Side-chain recognition at a helical face of a Nocardia uniformis recombinase family protein

The surface covered by the binder was a largely helical patch on a recombinase family protein from Nocardia uniformis, where an exposed tryptophan lay among polar and charged side chains. The binder was a helical minibinder of 69 residues.

Target sequence: MTRPRAVGYLRRDISGVRKDWDENQVRSLAAKFGYDLCKIFVFGSNTDQPLHRLRIAVERTHADAVVVPSVDHFAGGQIPTELQAVATIITVSPEQSLPRSTARWELKP

Starting binder sequence: HVDFNSPEIIYGFMGYLLKVLYKKDGELFFKVADETTKMSEEELAELVKKYAKELPEFFEEFLEELAAN

Here is the predicted structure of the unmutated complex.
């Protein structure tokens, strides 16, 4: 029985001077939650269509989860529904695991 | 002159030290990373200040990297 797979994700421009810290936290939390962390994808501010590229990366790695330092690494500072539809989303700060969703949940304003 | 309350110093140096630790001792890395994740920024600032004094060569190396970026 193999451990479920995860990928890390961060934006270099969001992490800034915290890049090494953020990568370390992603590695630590993935292991803590029992995932085999395959790769950490680091995008820059000039990365085209970062959500689309991340979805493809999740599909190609067969990842069950995406681990991020915080939701600030996503556009708009929110968990993308398209990504949560295909993977569990794990955040370091705050520490939480948001399971894969096959149905949209009603969001409060 | 170094501001140990600045996020650049706190998270930069702590991140640098954990990166070094990950390469040398993965088991200890996970223990220390878990412990530091639970710390407040103020607690981390005190820890970073302590390590800067105890590991001056590593702190100088970190400052050189910071200045280069």
């Amino acid at each position: 029985m193999t451990r479920p797979r995860a990928v890390g994700y961060l934006r270099r421009d969001i992490s800034g001077v915290r890049k090494d810290w953020d990568e370390n936290q992603v590695r630590s939390l993935a292991a803590k939650f029992g995932y085999d962390l395959c790769k950490i994808f680091v995008f820059g501010s000039n990365t085209d269509q970062p959500l689309h590229r991340l979805r493809i990366a999740v599909e190609r790695t067969h990842a069950d989860a995406v681990v991020v330092p915080s939701v600030d690494h996503f556009a708009g500072g929110q968990i993308p529904t398209e990504l949560q539809a295909v993977a569990t989303i794990i955040t370091v700060s705050p520490e939480q695991s948001l399971p894969r969703s096959t149905a949209r949940w009603e969001l409060k304003p | 002159h170094v501001d140990f309350n600045s996020p650049e110093i706190i998270y930069g140096f702590m991140g640098y030290l954990l990166k070094v630790l990950y390469k040398k001792d993965g088991e200890l890395f996970f223990k220390v990373a878990d412990e530091t994740t639970k710390m407040s920024e103020e607690e981390l600032a005190e820890l970073v200040k302590k390590y800067a004094k105890e590991l001056p060569e590593f702190f100088e190396e970190f400052l050189e990297e910071l200045a280069a970026n």

At the start, the binder's first helix lay against target residues V17, R18, D20, W21, N24 and R27, and its second helix extended the coverage to Q25, S28, A31 and K32. Each trial made one substitution in the running best. All structures and binding effects described here were computed, not measured.

Trial 1. The affinity conferred by Y11T was predicted to trail that of the running best, the starting design, by a wide margin. In the binder's first helix, Y11 had rested against the target's R18 and W21. With threonine, no reliable binding arrangement emerged, perhaps because so short a side chain could not replace the broad aromatic face.

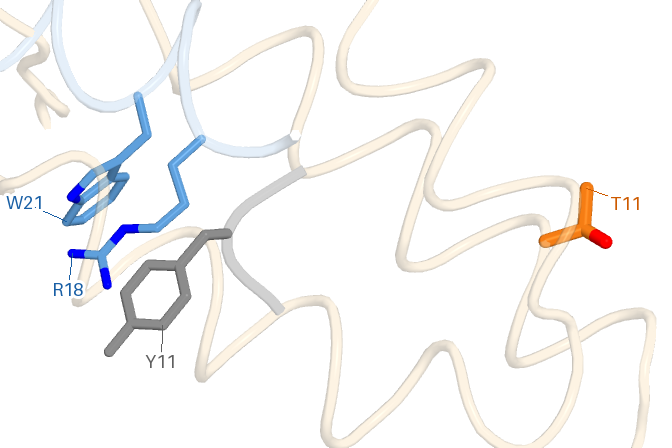
Y11T overlaid on the earlier pose beside target R18 and W21, with the old side chain gray, the new one orange and target residues blue. The close-ups each come from a single predicted structure, whose polar contacts are dashed; a bond that most other predictions lack is treated as absent in the text.

Trial 2. With Y11I, the modelled complex seemed far more loosely bound, and its geometry was again uncertain. Isoleucine was hydrophobic, yet served no better than threonine. The position probably needed the reach and flatness of a ring against the target's R18 and W21, although both replacements were also β-branched, which helices tolerate less well.

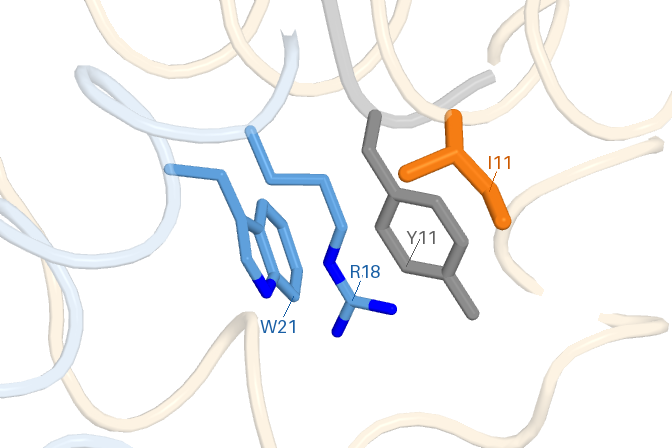
Y11I overlaid on the earlier pose, with target R18 and W21.

Trial 3. After E8R, the complex was predicted to hold together about as before. Arginine lay against the target's V17 just as glutamate had, so this first-helix contact appeared to depend little on the sign of the charge. E8 was retained.

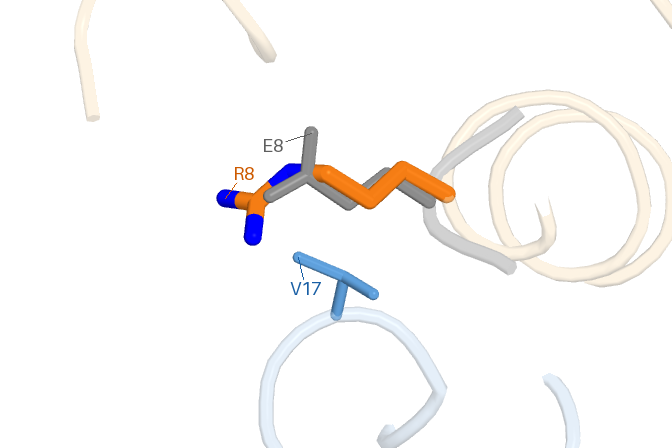
E8R beside target V17.

Trial 4. L18K was flagged for a large predicted loss of affinity. The binder's L18, in the first helix, had been seated against the target's W21 and N24, and the lysine variant could not be placed with confidence. A charged group was probably costly where leucine had offered a nonpolar surface to the indole ring.

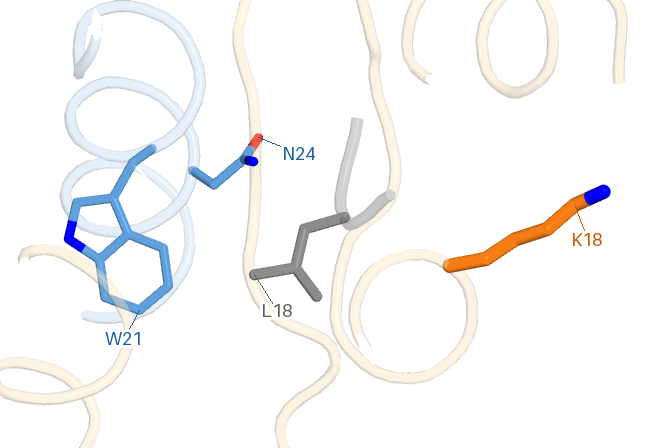
L18K overlaid on the earlier pose, with target W21 and N24.

Trial 5. D34H ranked as a winner for predicted binding, by a large margin. The second-helix aspartate had formed a salt bridge with the target's K32, whereas histidine only grazed S28 and K32. Elsewhere, binder F29 settled against target S28 and binder E41 paired with target R18, while binder G15 lost its backbone hydrogen bond to target N24. The gain may have come from this wider adjustment, since histidine's own contacts did not explain it. D34H was carried forward.

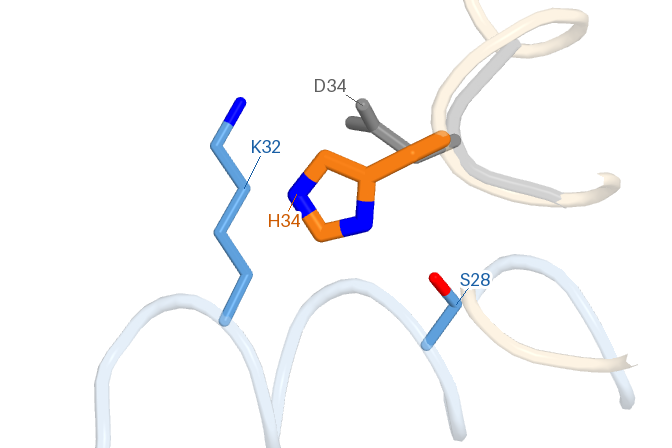
D34H with target S28 and K32.

Trial 6. Carrying F29H, the binder was expected to bind the target much less readily. In the second helix, F29 had covered the target's N24 and S28. Histidine hydrogen-bonded to N24, but the pose shifted: binder F30 left target S28 and A31, and binder T37 lost its hydrogen bond to target Q25. A new contact between binder L66 and target V17 apparently could not compensate.

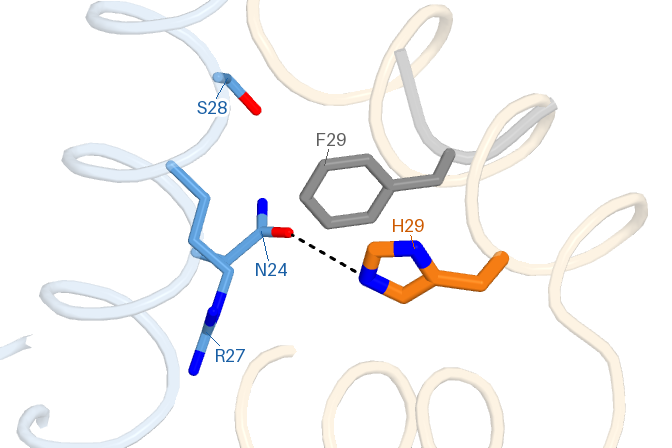
F29H with target N24, R27 and S28.

Trial 7. The affinity conferred by A33R was predicted to fall far below that of the running best. The second-helix alanine had only brushed the target's Q25 and S28, and arginine left the complex without a dependable pose. The light contact may have marked a tight space with no room for a long side chain.

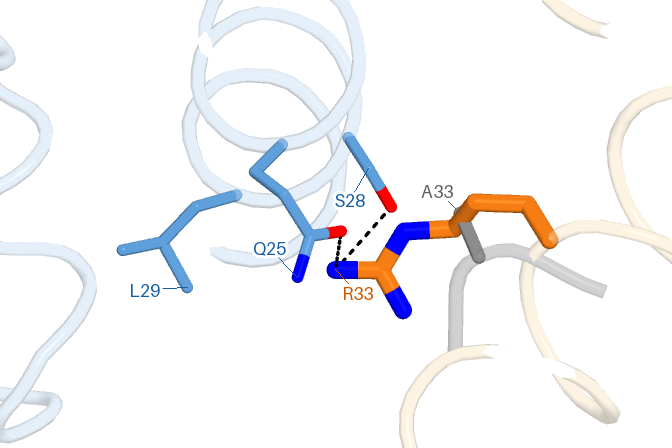
A33R with target Q25, S28 and L29.

Trial 8. With A33Q, the modelled complex likewise seemed much more loosely bound, and no trustworthy arrangement was found. Because neutral glutamine fared as poorly as arginine, bulk near the target's Q25 and S28 was a likelier cause than charge.

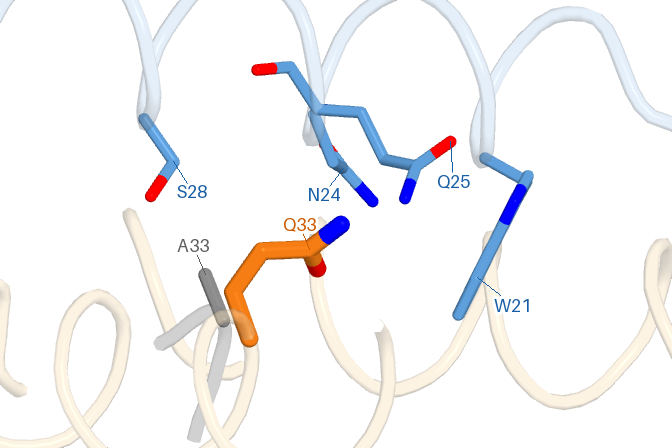
A33Q with target W21, N24, Q25 and S28.

Trial 9. Owing to K19Q, the complex was predicted to weaken. The first-helix lysine had formed a salt bridge with the target's D20, while glutamine made only glancing contact with N24. Loss of the charge pair was the simplest explanation.

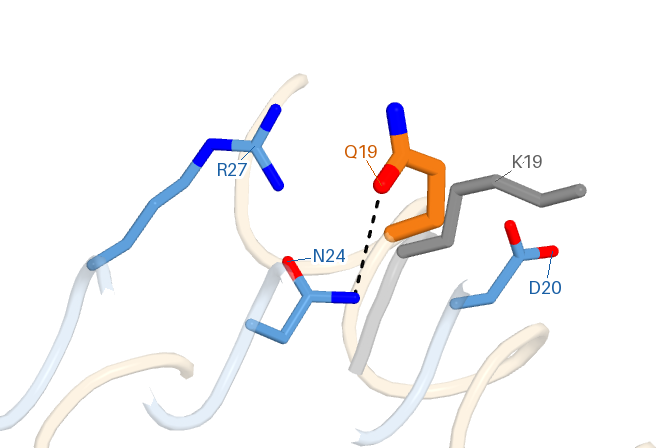
K19Q with target D20, N24 and R27.

Trial 10. F29Y was flagged for a steep drop in computed affinity. Tyrosine kept contact with the target's N24 and hydrogen-bonded to it, but lay against R27 in place of S28. The salt bridge between binder E41 and target R18 also disappeared. As with histidine, a more polar ring gained a hydrogen bond and gave up S28, suggesting that phenylalanine's nonpolar fit mattered more.

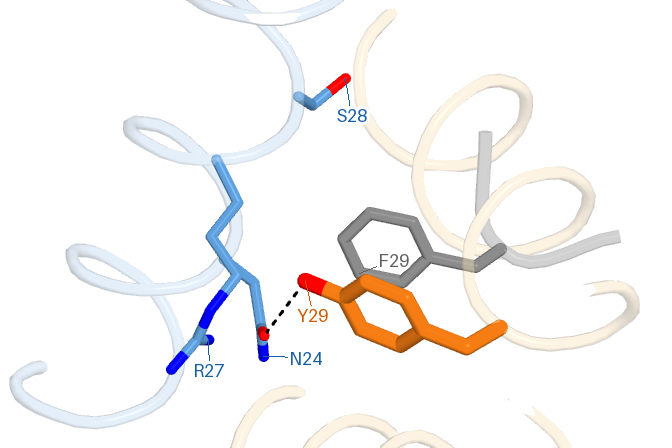
F29Y with target N24, R27 and S28.

Trial 11. E65Y counted as a winner for predicted binding. The glutamate, in the binder's fourth helix, had made no steady contact with the target, and tyrosine just reached the target's D20. A backbone hydrogen bond also appeared between binder A33 and target Q25. That bond, or the removal of a negative charge in the vicinity of D20, may have contributed. E65Y joined D34H in the running best.

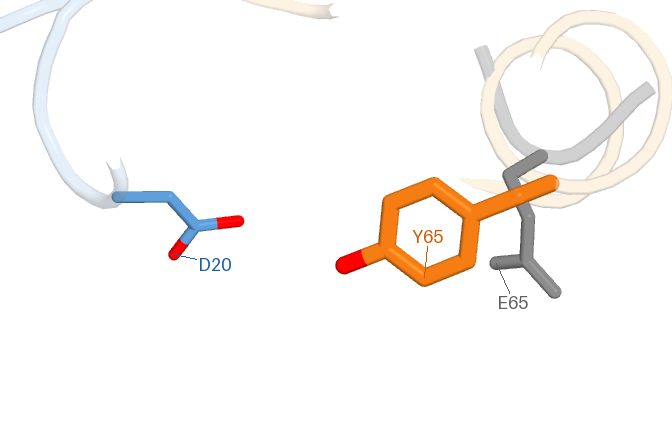
E65Y beside target D20.

Trial 12. Carrying E8N, the binder was expected to engage the target far less readily. Asparagine still touched the target's V17, but the backbone hydrogen bond from binder A33 to target Q25 was lost. The local contacts did not account for so large an effect. Since arginine had been tolerated, asparagine's shorter chain or poorer helix-forming tendency may have been responsible.

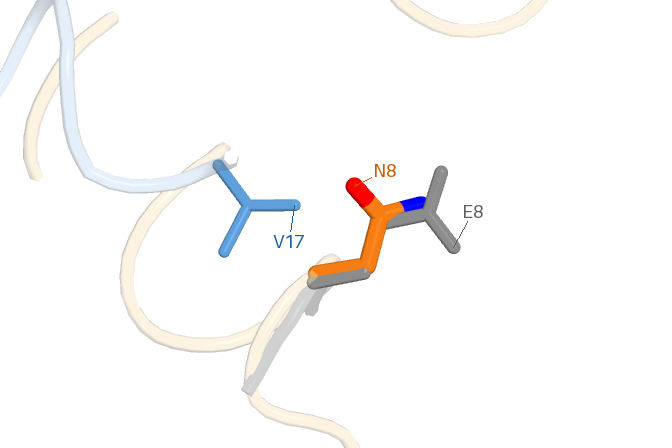
E8N beside target V17.

Trial 13. The affinity conferred by L18S was predicted to lag far behind that of the running best. Serine kept leucine's contact with the target's N24 but no longer reached W21, and binder A33 again lost its bond to target Q25. Together with the lysine variant, this pointed to a need for nonpolar bulk against the tryptophan.

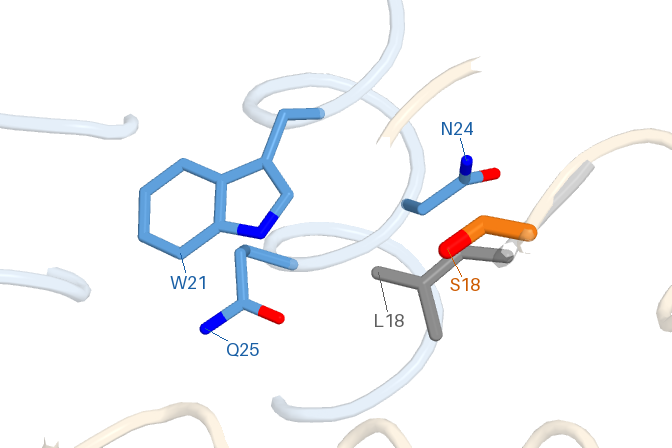
L18S with target W21, N24 and Q25.

Trial 14. With M14I, the modelled complex seemed much more loosely bound. The first-helix methionine had lain against the target's W21, and isoleucine gave no well-defined binding mode. Both were hydrophobic, so shape was the probable difference: a flexible, unbranched chain could follow the indole surface where a β-branched one might not.

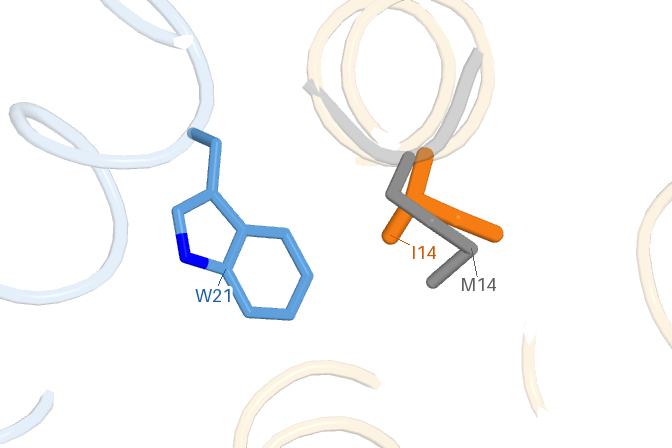
M14I beside target W21.

Trial 15. Owing to Y22R, the complex was predicted to weaken sharply. The first-helix tyrosine had rested against the target's R27. Arginine preserved the contact but brought two positive charges together, probably replacing a favorable aromatic–arginine pairing with repulsion.

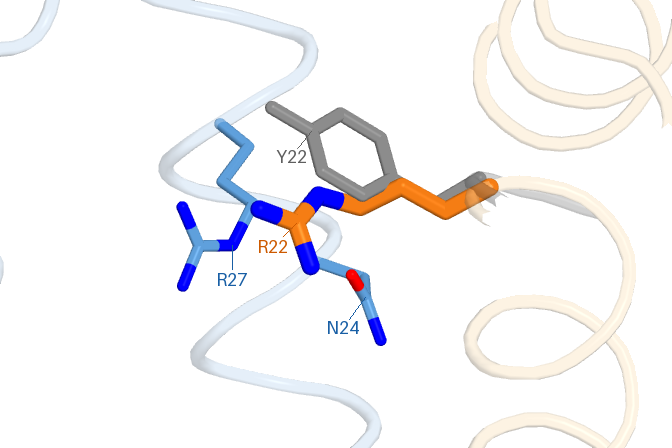
Y22R with target N24 and R27.

Trial 16. F30E was flagged for a loss of predicted affinity. The second-helix phenylalanine had covered the target's S28 and A31. Glutamate exchanged this packing for a hydrogen bond to S28, and the bond between binder A33 and target Q25 disappeared. These small target residues seemed better served by a nonpolar cover than by a charged partner.

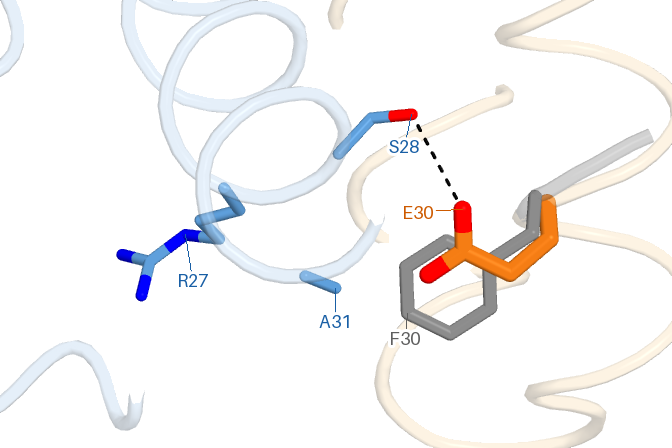
F30E with target R27, S28 and A31.

Trial 17. T37Q ranked as a winner for predicted binding. The second-helix threonine had hydrogen-bonded to the target's Q25. The longer glutamine lay against Q25 and V92 and formed hydrogen bonds with the V92 backbone and with E95, while binder H34 gained a hydrogen bond to target S28. The benefit plausibly came from an amide that could reach the loop residues beyond the target's helix. T37Q was carried forward.

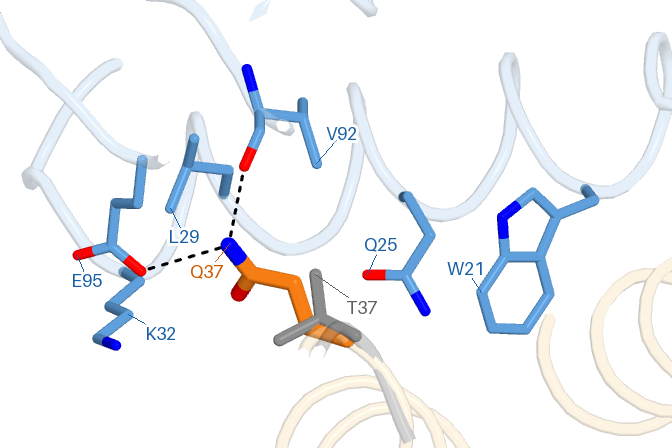
T37Q with target W21, Q25, L29, K32, V92 and E95.

Trial 18. Carrying K19Y, the binder was expected to bind the target less readily. Like glutamine before it, tyrosine gave up the salt bridge with the target's D20 and merely skimmed N24. Two quite different neutral replacements thus suggested that the positive charge was what mattered, and K19 was retained.

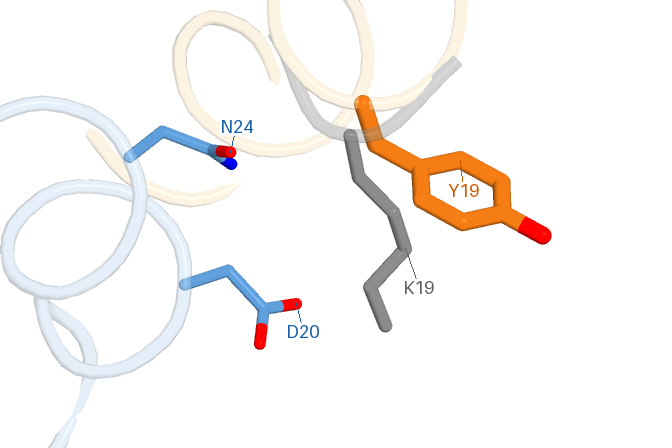
K19Y with target D20 and N24.

The best design overall combined D34H/T37Q/E65Y and was predicted to bind far better than the starting design. In its confidently modelled interface, binder H34 lay against target K32, binder Y65 hydrogen-bonded to target D20, and binder K38 formed a salt bridge with target E95.

Final binder sequence: HVDFNSPEIIYGFMGYLLKVLYKKDGELFFKVAHETQKMSEEELAELVKKYAKELPEFFEEFLEYLAAN

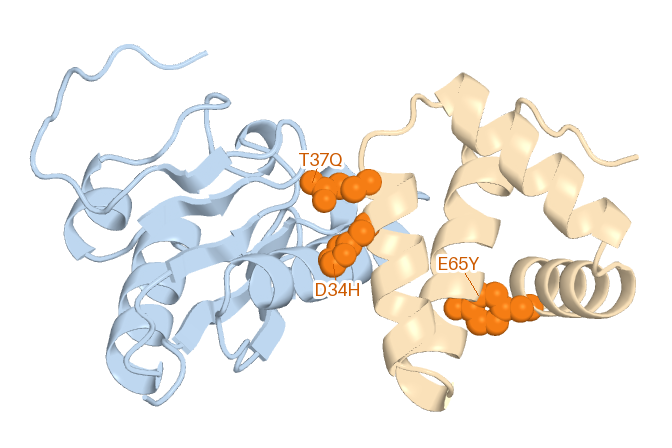
The whole final complex, with the target pale blue, the binder pale orange and the side chains that differ from the start as orange spheres.

The predictions favored a binder that surrounded the target's W21 with well-fitted side chains: an aromatic ring at binder position 11, methionine at 14 and leucine at 18, accompanied by the untested T36 and L44. Along the same target helix, they favored lysine at binder position 19 opposite D20, tyrosine at 22 against R27, and phenylalanines at 29 and 30 over N24, S28 and A31. Binder position 33 appeared to need a small residue, and position 8 a long one of either charge. Histidine at 34, tyrosine at 65 and a glutamine at 37 reaching the target's V92 and E95 each improved predicted binding.

The predictions disfavored small, charged or β-branched replacements at the tested positions around the target's W21, a positive charge facing its R27, removal of the lysine paired with its D20, and bulk at binder position 33. They also disfavored trading the packing of either phenylalanine for a hydrogen bond.